Single and paired edits to a minibinder for a DUF192 protein

The target is a DUF192 domain-containing protein from Chamaesiphon.

Target sequence: MNQQIDRQPKKPGYSQFYWIFFLVFPFMMQGFKTEEIAGNSPIILPIEAQLINGDKAVDLEVARTKLDIARGLTFRESKDMADDRGMLYAGDFTSDTAFSGKDNKFATDILFLNGNRVAYIDRVEACDKQRCLEHRTNQPYDRVVEVKAGIANKLKIAVGSTVEIRFIPRR

Starting binder sequence: MSEVFDLGEEFQPPLTEDLIYKVVDKAADIVADRYDDDPSGGVRVRKDLDETTDDRPVFRLELKNTGQAFKLTITKDGKYEIEEL

Predicted starting complex, target first:
């Protein structure tokens, strides 16, 4: 997922205007997405949540805008992604949504959540080829968490697991 | 119809997640190279949760350009099978 954008979504007045801008922006992104995404600068977002399974946890960056969701973890070096760090994608997903490892520099586990239940897990390999796999699921889900490959197993998370996403309060 | 392939010398038990997804990538290239003249559309993949077991992962592959679908089955004995659906 590729995009770089605003890392400070805690300003409530801007969220309404950003939603309107988002609706217009996706139509333009169909034509321009490749050029903006072709930039090679990773994004690093602030930690705003945790994924918790029993006594195990990872800290989560939260991607909310279409630009941040599209950028995802692309171009990020493996050393800049701790094993206890992941990304929560809080977007609108459809049955046509797919995830790929294109321009990722490390393999990831992708957890598809339906509420607090893990509905599907996939492994996405980093891909620098012309043709990269597009990972989809036919399971219903409303959120996606991406961690480094192997971390889902380390957290003891499998399809059917109940997990918690806990947002970190800001003052 | 289906075709069976051997993992060959790269197979070492147990069937690890790393090896499984290398096989998925190989199978996707095989079907795309055989059945699609234009790789720009790519290959979609999903795990079949109903048929998959730890010893026998099952995936569905679909060519984006043609909609043609395949079932990939990987088995503990170091083989994989690609079946056109």
């Amino acid at each position: 997922m590729n995009q770089q954008i605003d890392r400070q979504p805690k300003k409530p007045g801007y969220s309404q205007f950003y939603w309107i801008f988002f609706l217009v922006f996706p139509f333009m992104m169909q034509g321009f997405k490749t050029e903006e995404i072709a930039g090679n600068s990773p994004i690093i977002l602030p930690i705003e949540a945790q994924l918790i399974n029993g006594d195990k946890a990872v800290d989560l960056e939260v991607a909310r805008t279409k630009l941040d969701i599209a950028r995802g973890l692309t171009f990020r070096e493996s050393k800049d992604m701790a094993d206890d760090r992941g990304m929560l994608y809080a977007g609108d997903f459809t049955s046509d949504t797919a995830f790929s490892g294109k321009d990722n520099k490390f393999a990831t586990d992708i957890l598809f959540l339906n509420g607090n239940r893990v509905a599907y897990i996939d492994r996405v390999e980093a891909c620098d080829k012309q043709r990269c796999l597009e990972h989809r699921t036919n399971q219903p889900y409303d959120r996606v968490v991406e961690v480094k490959a192997g971390i889902a197993n380390k957290l003891k998370i499998a399809v059917g697991s109940t997990v918690e996403i806990r947002f970190i309060p800001r003052r | 119809m289906s075709e069976v392939f051997d993992l060959g010398e790269e197979f070492q038990p147990p069937l690890t997640e790393d090896l499984i997804y290398k096989v998925v990538d190989k199978a996707a290239d095989i079907v795309a190279d055989r059945y699609d003249d234009d790789p720009s559309g790519g290959v979609r993949v999903r795990k079949d949760l109903d048929e998959t077991t730890d010893d026998r992962p099952v995936f569905r592959l679909e060519l984006k350009n043609t909609g043609q679908a395949f079932k990939l089955t990987i088995t503990k004995d170091g083989k994989y099978e690609i079946e056109e659906l």

All structures and binding changes described here are computed predictions, not laboratory measurements.

The first variant puts glutamine in place of both Ala32 and Arg46 of the binder. Ala32, on the first helix, rests against the target's Arg131, while Arg46, on the second strand, lies against the target's Arg136 and Asn138. For binding, the pair is predicted to be strongly detrimental. No reliable bound arrangement emerges, and this variant alone cannot say which edit is responsible.

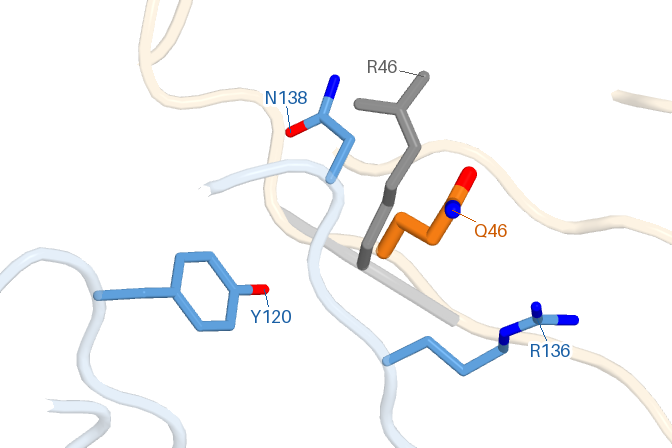
Glutamine in place of Arg46, overlaid on the parent pose near target Tyr120, Arg136 and Asn138, with the old side chain gray, the new one orange and target residues blue. Throughout, dashed lines are the polar contacts of just the one model drawn; the text follows the consensus of the predictions, so the two can differ.

Next comes glutamine in place of the binder's Arg46 alone, removing a positive charge beside target Arg136. Against the parent sequence, the best design so far and here still the starting one, the prediction is worse. The binder's placement becomes uncertain, so any relief of charge repulsion seems insufficient by itself.

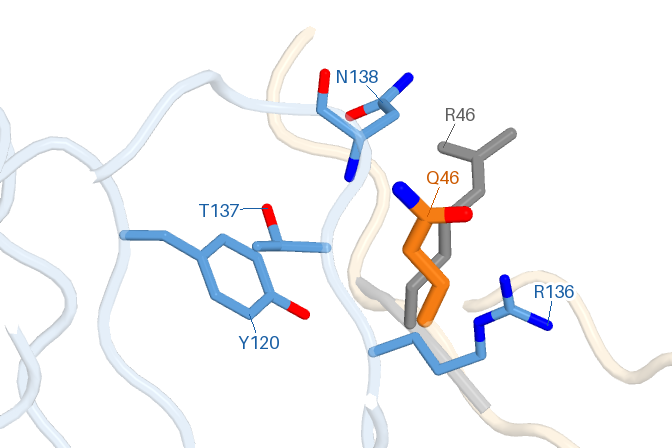
Glutamine in place of Arg46, overlaid on the parent pose near target Arg136, Thr137 and Asn138.

Arginine in place of Gly42 adds a long, positive side chain to a binder loop that only grazes target Arg131. This variant is expected to bind much more weakly than the parent sequence. It has no dependable docked structure, which leaves the cause open.

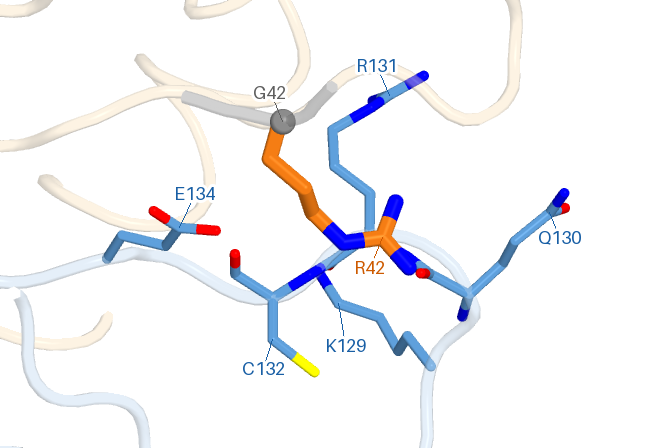
Arginine in place of Gly42, overlaid on the parent pose near target Gln130, Arg131 and Glu134.

Glutamine in place of the binder's Ala32, now alone, lengthens the side chain touching target Arg131. The edit is predicted to be strongly detrimental. The complex is too uncertain to show why, but each half of the first variant evidently hurts the starting design separately.

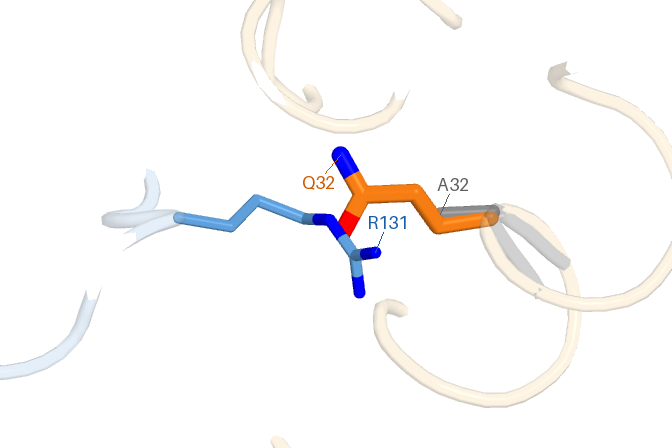
Glutamine in place of Ala32, overlaid on the parent pose beside target Arg131.

Phenylalanine in place of Leu49 brings a ring to a binder loop that leans on target Tyr120 and Gln139. Compared with the parent sequence, the computed result is far worse, with no settled binding position. The site may suit leucine's branched shape better than a bulky, flat ring.

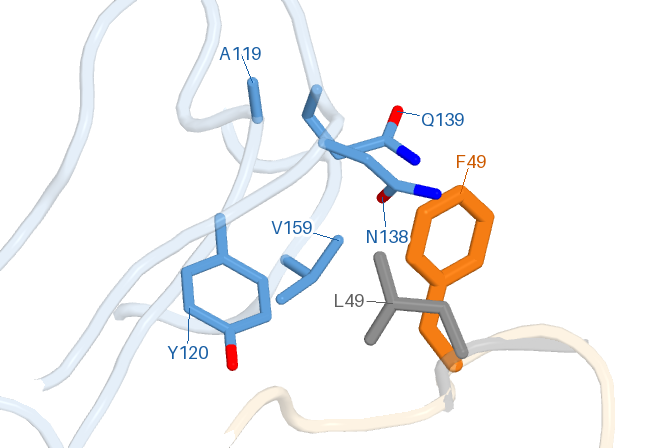
Phenylalanine in place of Leu49, overlaid on the parent pose near target Tyr120, Gln139 and Val159.

On the binder's first helix, tryptophan in place of Glu17 removes an acid that forms a salt bridge, a pairing of opposite charges, with target Arg123. Much weaker binding is expected, and the binder cannot be placed with confidence. Tryptophan can stack on arginine, but that apparently does not replace the charge attraction.

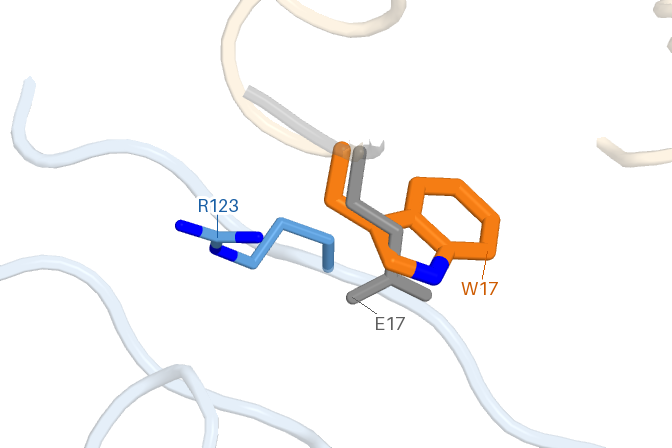
Tryptophan in place of Glu17, overlaid on the parent pose beside target Arg123.

Arginine in place of the binder's Asp33 reverses the charge of a helix residue paired with target Arg131. For binding, this is predicted to be detrimental. No trustworthy complex results, plausibly because like charges now face each other.

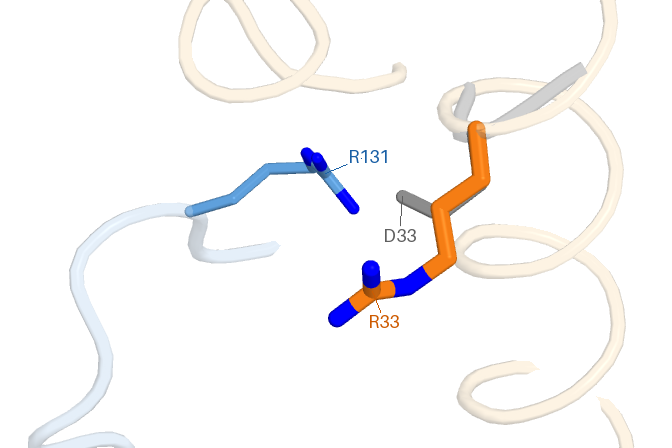
Arginine in place of Asp33, overlaid on the parent pose beside target Arg131.

Glycine in place of the binder's Asp29 deletes a side chain that bridges to target Lys129 and Arg131. Against the parent sequence, the prediction is far worse, and the docking is unresolved. Losing the charge pairing is a likely cause, though glycine also tends to loosen a helix.

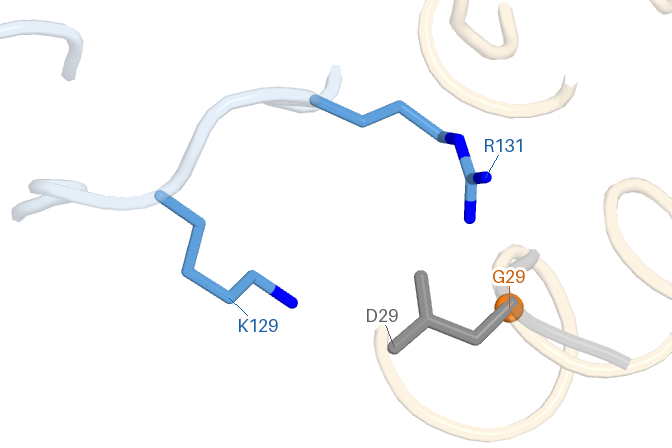
Glycine in place of Asp29, overlaid on the parent pose near target Lys129 and Arg131.

Tryptophan in place of Tyr21 enlarges a ring on the binder's helix that lies against target Arg123 and hydrogen-bonds to Asp122. This variant is predicted to bind much more weakly. Its bound position is unclear; the larger ring may fit poorly, and it lacks tyrosine's hydroxyl.

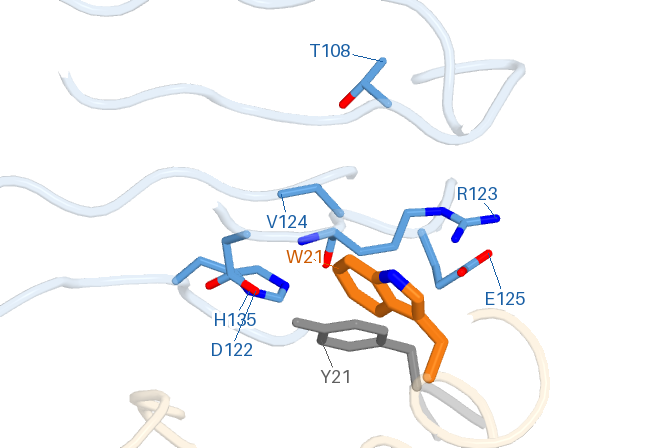
Tryptophan in place of Tyr21, overlaid on the parent pose near target Asp122 and Arg123.

Two binder loop edits come together in asparagine in place of Asp36 and arginine in place of Gly42. Asp36 has no consistent partner on the target, and Gly42 just brushes Arg131. The combination is predicted to be strongly detrimental, without a credible bound structure. Neutralizing Asp36 therefore does not rescue Arg42 in this background.

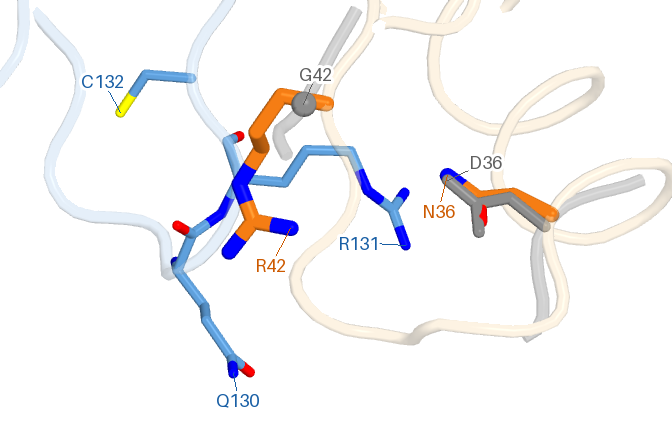
Arginine in place of Gly42 and asparagine in place of Asp36, overlaid on the parent pose near target Gln130, Arg131 and Cys132.

Lysine in place of the binder's Glu17 turns the acidic partner of target Arg123 into a base. The computed result is far worse than for the parent sequence, and the placement is again uncertain. Together with the tryptophan variant, this suggests that the negative charge matters here.

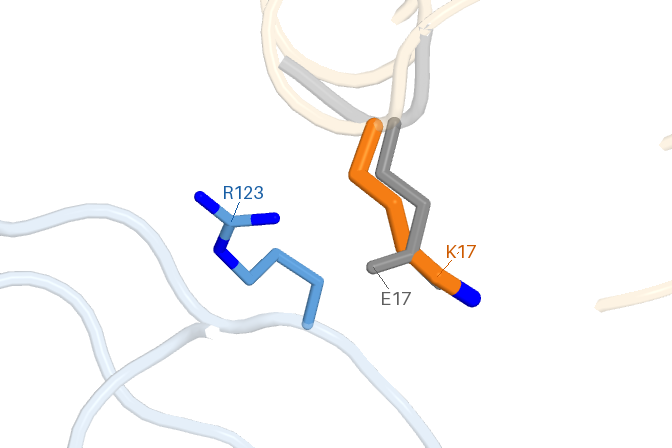
Lysine in place of Glu17, overlaid on the parent pose beside target Arg123.

Another variant combines glutamate in place of the binder's Asp25 with glutamine in place of its Arg46. Asp25, on the helix, pairs with target Lys129, and Arg46 touches Arg136 and Asn138. Stronger binding is expected, and both edits enter the parent sequence. Glu25 gives up the salt bridge and rests against target Glu125, Gln46 hydrogen-bonds to Arg136, and the binder's Glu17 now also packs against Arg123. Since Gln46 alone worsens the prediction, the longer acid at position 25 appears to make the difference in its company. Glu25 is never tried alone, however, and its new contact with another acid does not explain the gain.

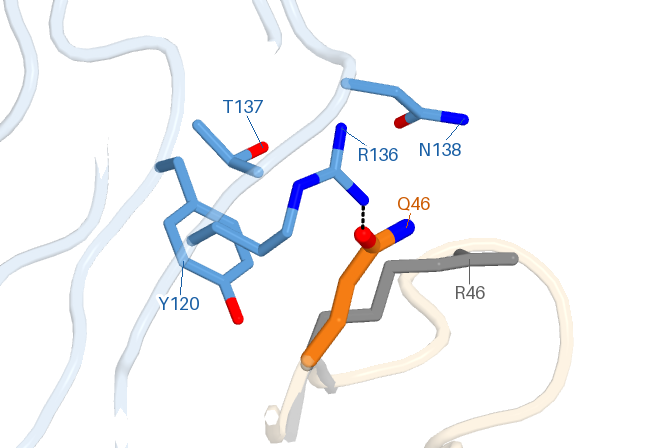
Glutamine in place of Arg46, near target Arg136, Thr137 and Asn138.

Serine in place of Lys47 shortens a binder strand residue that lies against target Tyr120 and hydrogen-bonds to it through the backbone. For binding, the edit is predicted to be detrimental. Serine keeps the backbone bond and adds its own hydrogen bond to Tyr120, but the packing there disappears, as does the contact of binder Glu25 with target Glu125. The extra bond seemingly cannot make up for what lysine provides.

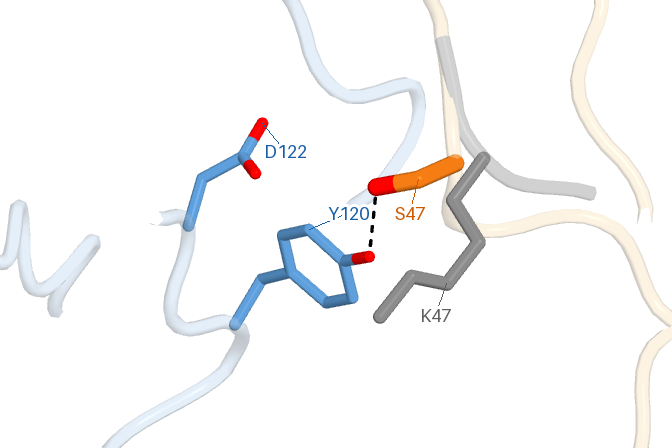
Serine in place of Lys47, with the earlier binder overlaid on the new pose, near target Tyr120 and Asp122.

Arginine in place of Gly42 is now tried in the binder carrying Glu25 and Gln46, where the glycine lightly touches target Arg131 and Cys132. Against this parent sequence, the prediction is better, and the edit is kept. Arg42 packs against target Glu134 and forms a salt bridge with it, taking over from the binder's Lys64. Gln46 shifts its hydrogen bond from target Arg136 to the backbone of Asn138. The same edit hurts the starting design, so the earlier changes may position the binder to let arginine reach the acid.

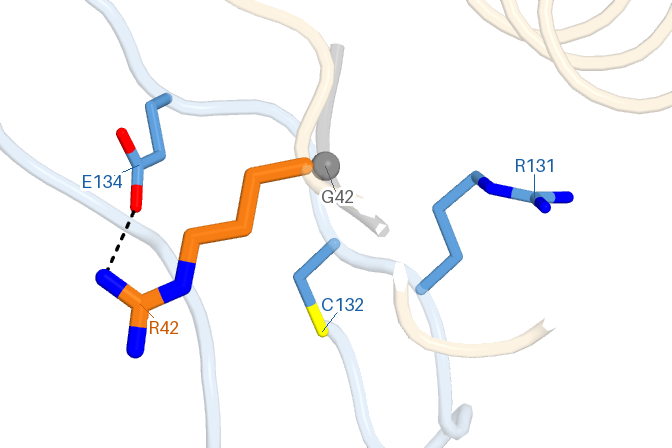
Arginine in place of Gly42, near target Arg131, Cys132 and Glu134.

Glutamine in place of the binder's Ala32 also returns, with the alanine still resting on target Arg131. This variant is predicted to bind more strongly, and it becomes the parent sequence. Gln32 keeps that contact, while binder Arg42 now touches Arg131 too and hydrogen-bonds to the backbone of target Gln130. The binder's Lys64 regains its salt bridge to Glu134, and its Asp18 moves away from the like-charged target Glu125. Binder Asp33 loses its bridge to Arg131, and Ser40 leaves Gln130. The benefit probably comes from this rearrangement, which would explain why Gln32 does not help without the other edits.

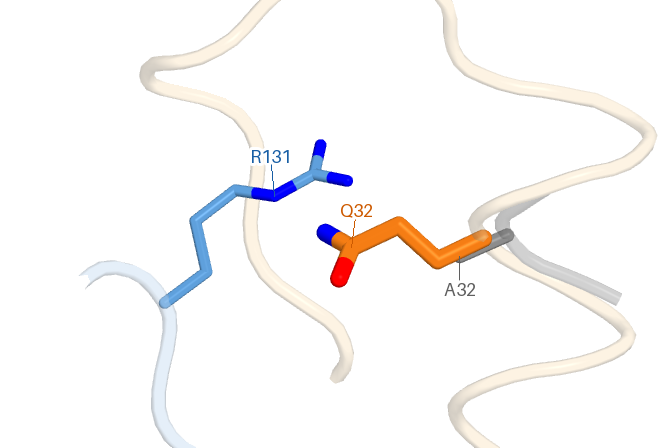
Glutamine in place of Ala32, beside target Arg131.

Isoleucine in place of the binder's Glu17 is paired with tryptophan in place of its Leu49. Glu17 packs against and bridges to target Arg123, while Leu49 contacts Tyr120, Gln139 and Val159. The pair is predicted to be strongly detrimental. Ile17 still touches Arg123 but cannot pair with its charge, Trp49 loses Gln139, and binder Arg44 loses a hydrogen bond to the backbone of target Asp96. The effects cannot be separated, though both edits resemble earlier unfavorable ones at these positions.

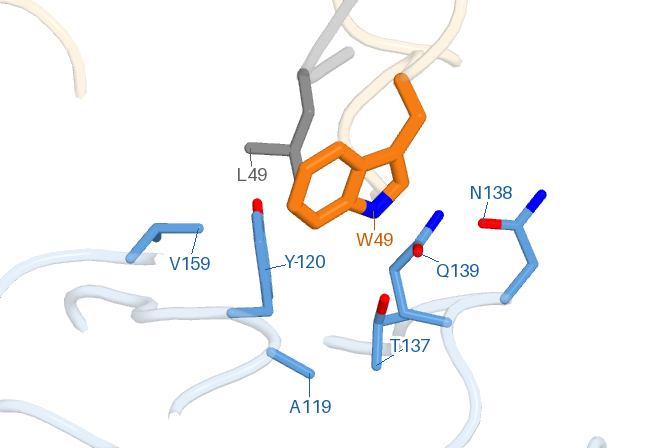
Tryptophan in place of Leu49, near target Tyr120, Gln139 and Val159.

Methionine in place of the binder's Lys47 keeps a long side chain against target Tyr120 but removes its charge. Compared with the parent sequence, the computed result is far worse, with no reliable complex. Taken with the serine variant, this suggests that length alone is not enough and that lysine's charged tip matters, although no salt bridge is seen to account for it.

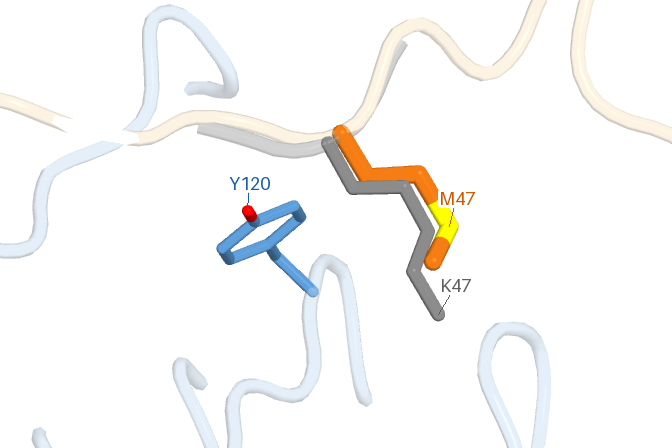
Methionine in place of Lys47, overlaid on the parent pose beside target Tyr120.

Aspartate in place of the binder's Arg42 reverses the charge of a residue that touches target Arg131 and Glu134 and bonds to the backbone of Gln130. Much weaker binding is expected. Asp42 keeps only the Glu134 contact, now acid against acid, which is the likely problem. Binder Glu25 loses its contact with target Leu133, and Gln46 swings from Asn138 back to Arg136. Even a restored bridge from binder Asp33 to Arg131 and a new hydrogen bond from Gln32 to that arginine do not compensate.

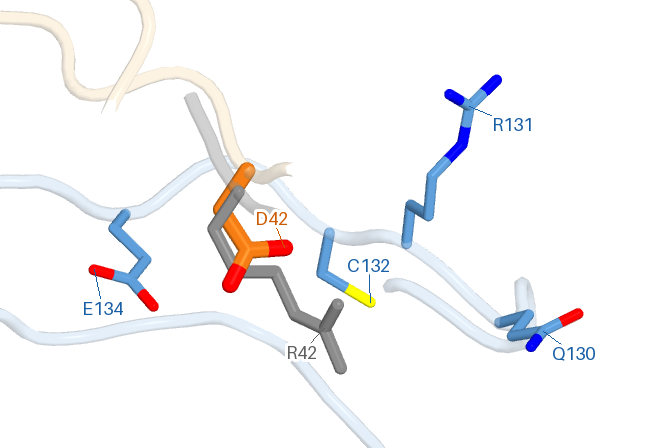
Aspartate in place of Arg42, near target Gln130, Arg131 and Glu134.

The best design overall carries Glu25, Gln32, Arg42 and Gln46. It is predicted to bind far better than the starting design, with a confidently modelled interface.

Final binder sequence: MSEVFDLGEEFQPPLTEDLIYKVVEKAADIVQDRYDDDPSGRVRVQKDLDETTDDRPVFRLELKNTGQAFKLTITKDGKYEIEEL

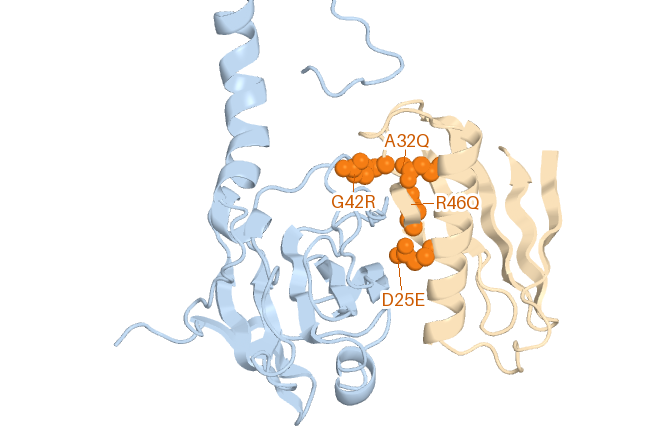
The final complex, with the target pale blue, the binder pale orange and the side chains that differ from the start shown as orange spheres.

The predictions favor a binder that lays a strand along the target's Leu133 to Arg136. Binder Val43 and Val45, neither of them varied here, make backbone hydrogen bonds along this stretch and pack against Leu133 and His135. Beyond them, Gln46 reaches target Thr137 and Asn138, Lys47 lies on Tyr120, and Leu49 meets Tyr120, Gln139 and Val159. Lysine is preferred to serine or methionine at position 47, and leucine to a large ring at 49.

On the helix, the predictions favor acids facing the target's bases: Glu17 and Asp18 toward Arg123, and Asp29 toward Lys129. Binder Tyr21 also rests on Arg123, and Glu25 on Leu133. Removing the acid at 17 or 29, reversing the charge at 33 and putting tryptophan at 21 are all best avoided.

Around target Glu134, the preference is for positive charge, supplied by binder Arg42, Arg44 and Lys64, and an acid at 42 is disfavored. Gln32 joins Arg42 against target Arg131. Gln32, Arg42 and Gln46 each worsen the prediction when added alone to the starting design, so they are favored as a set together with Glu25.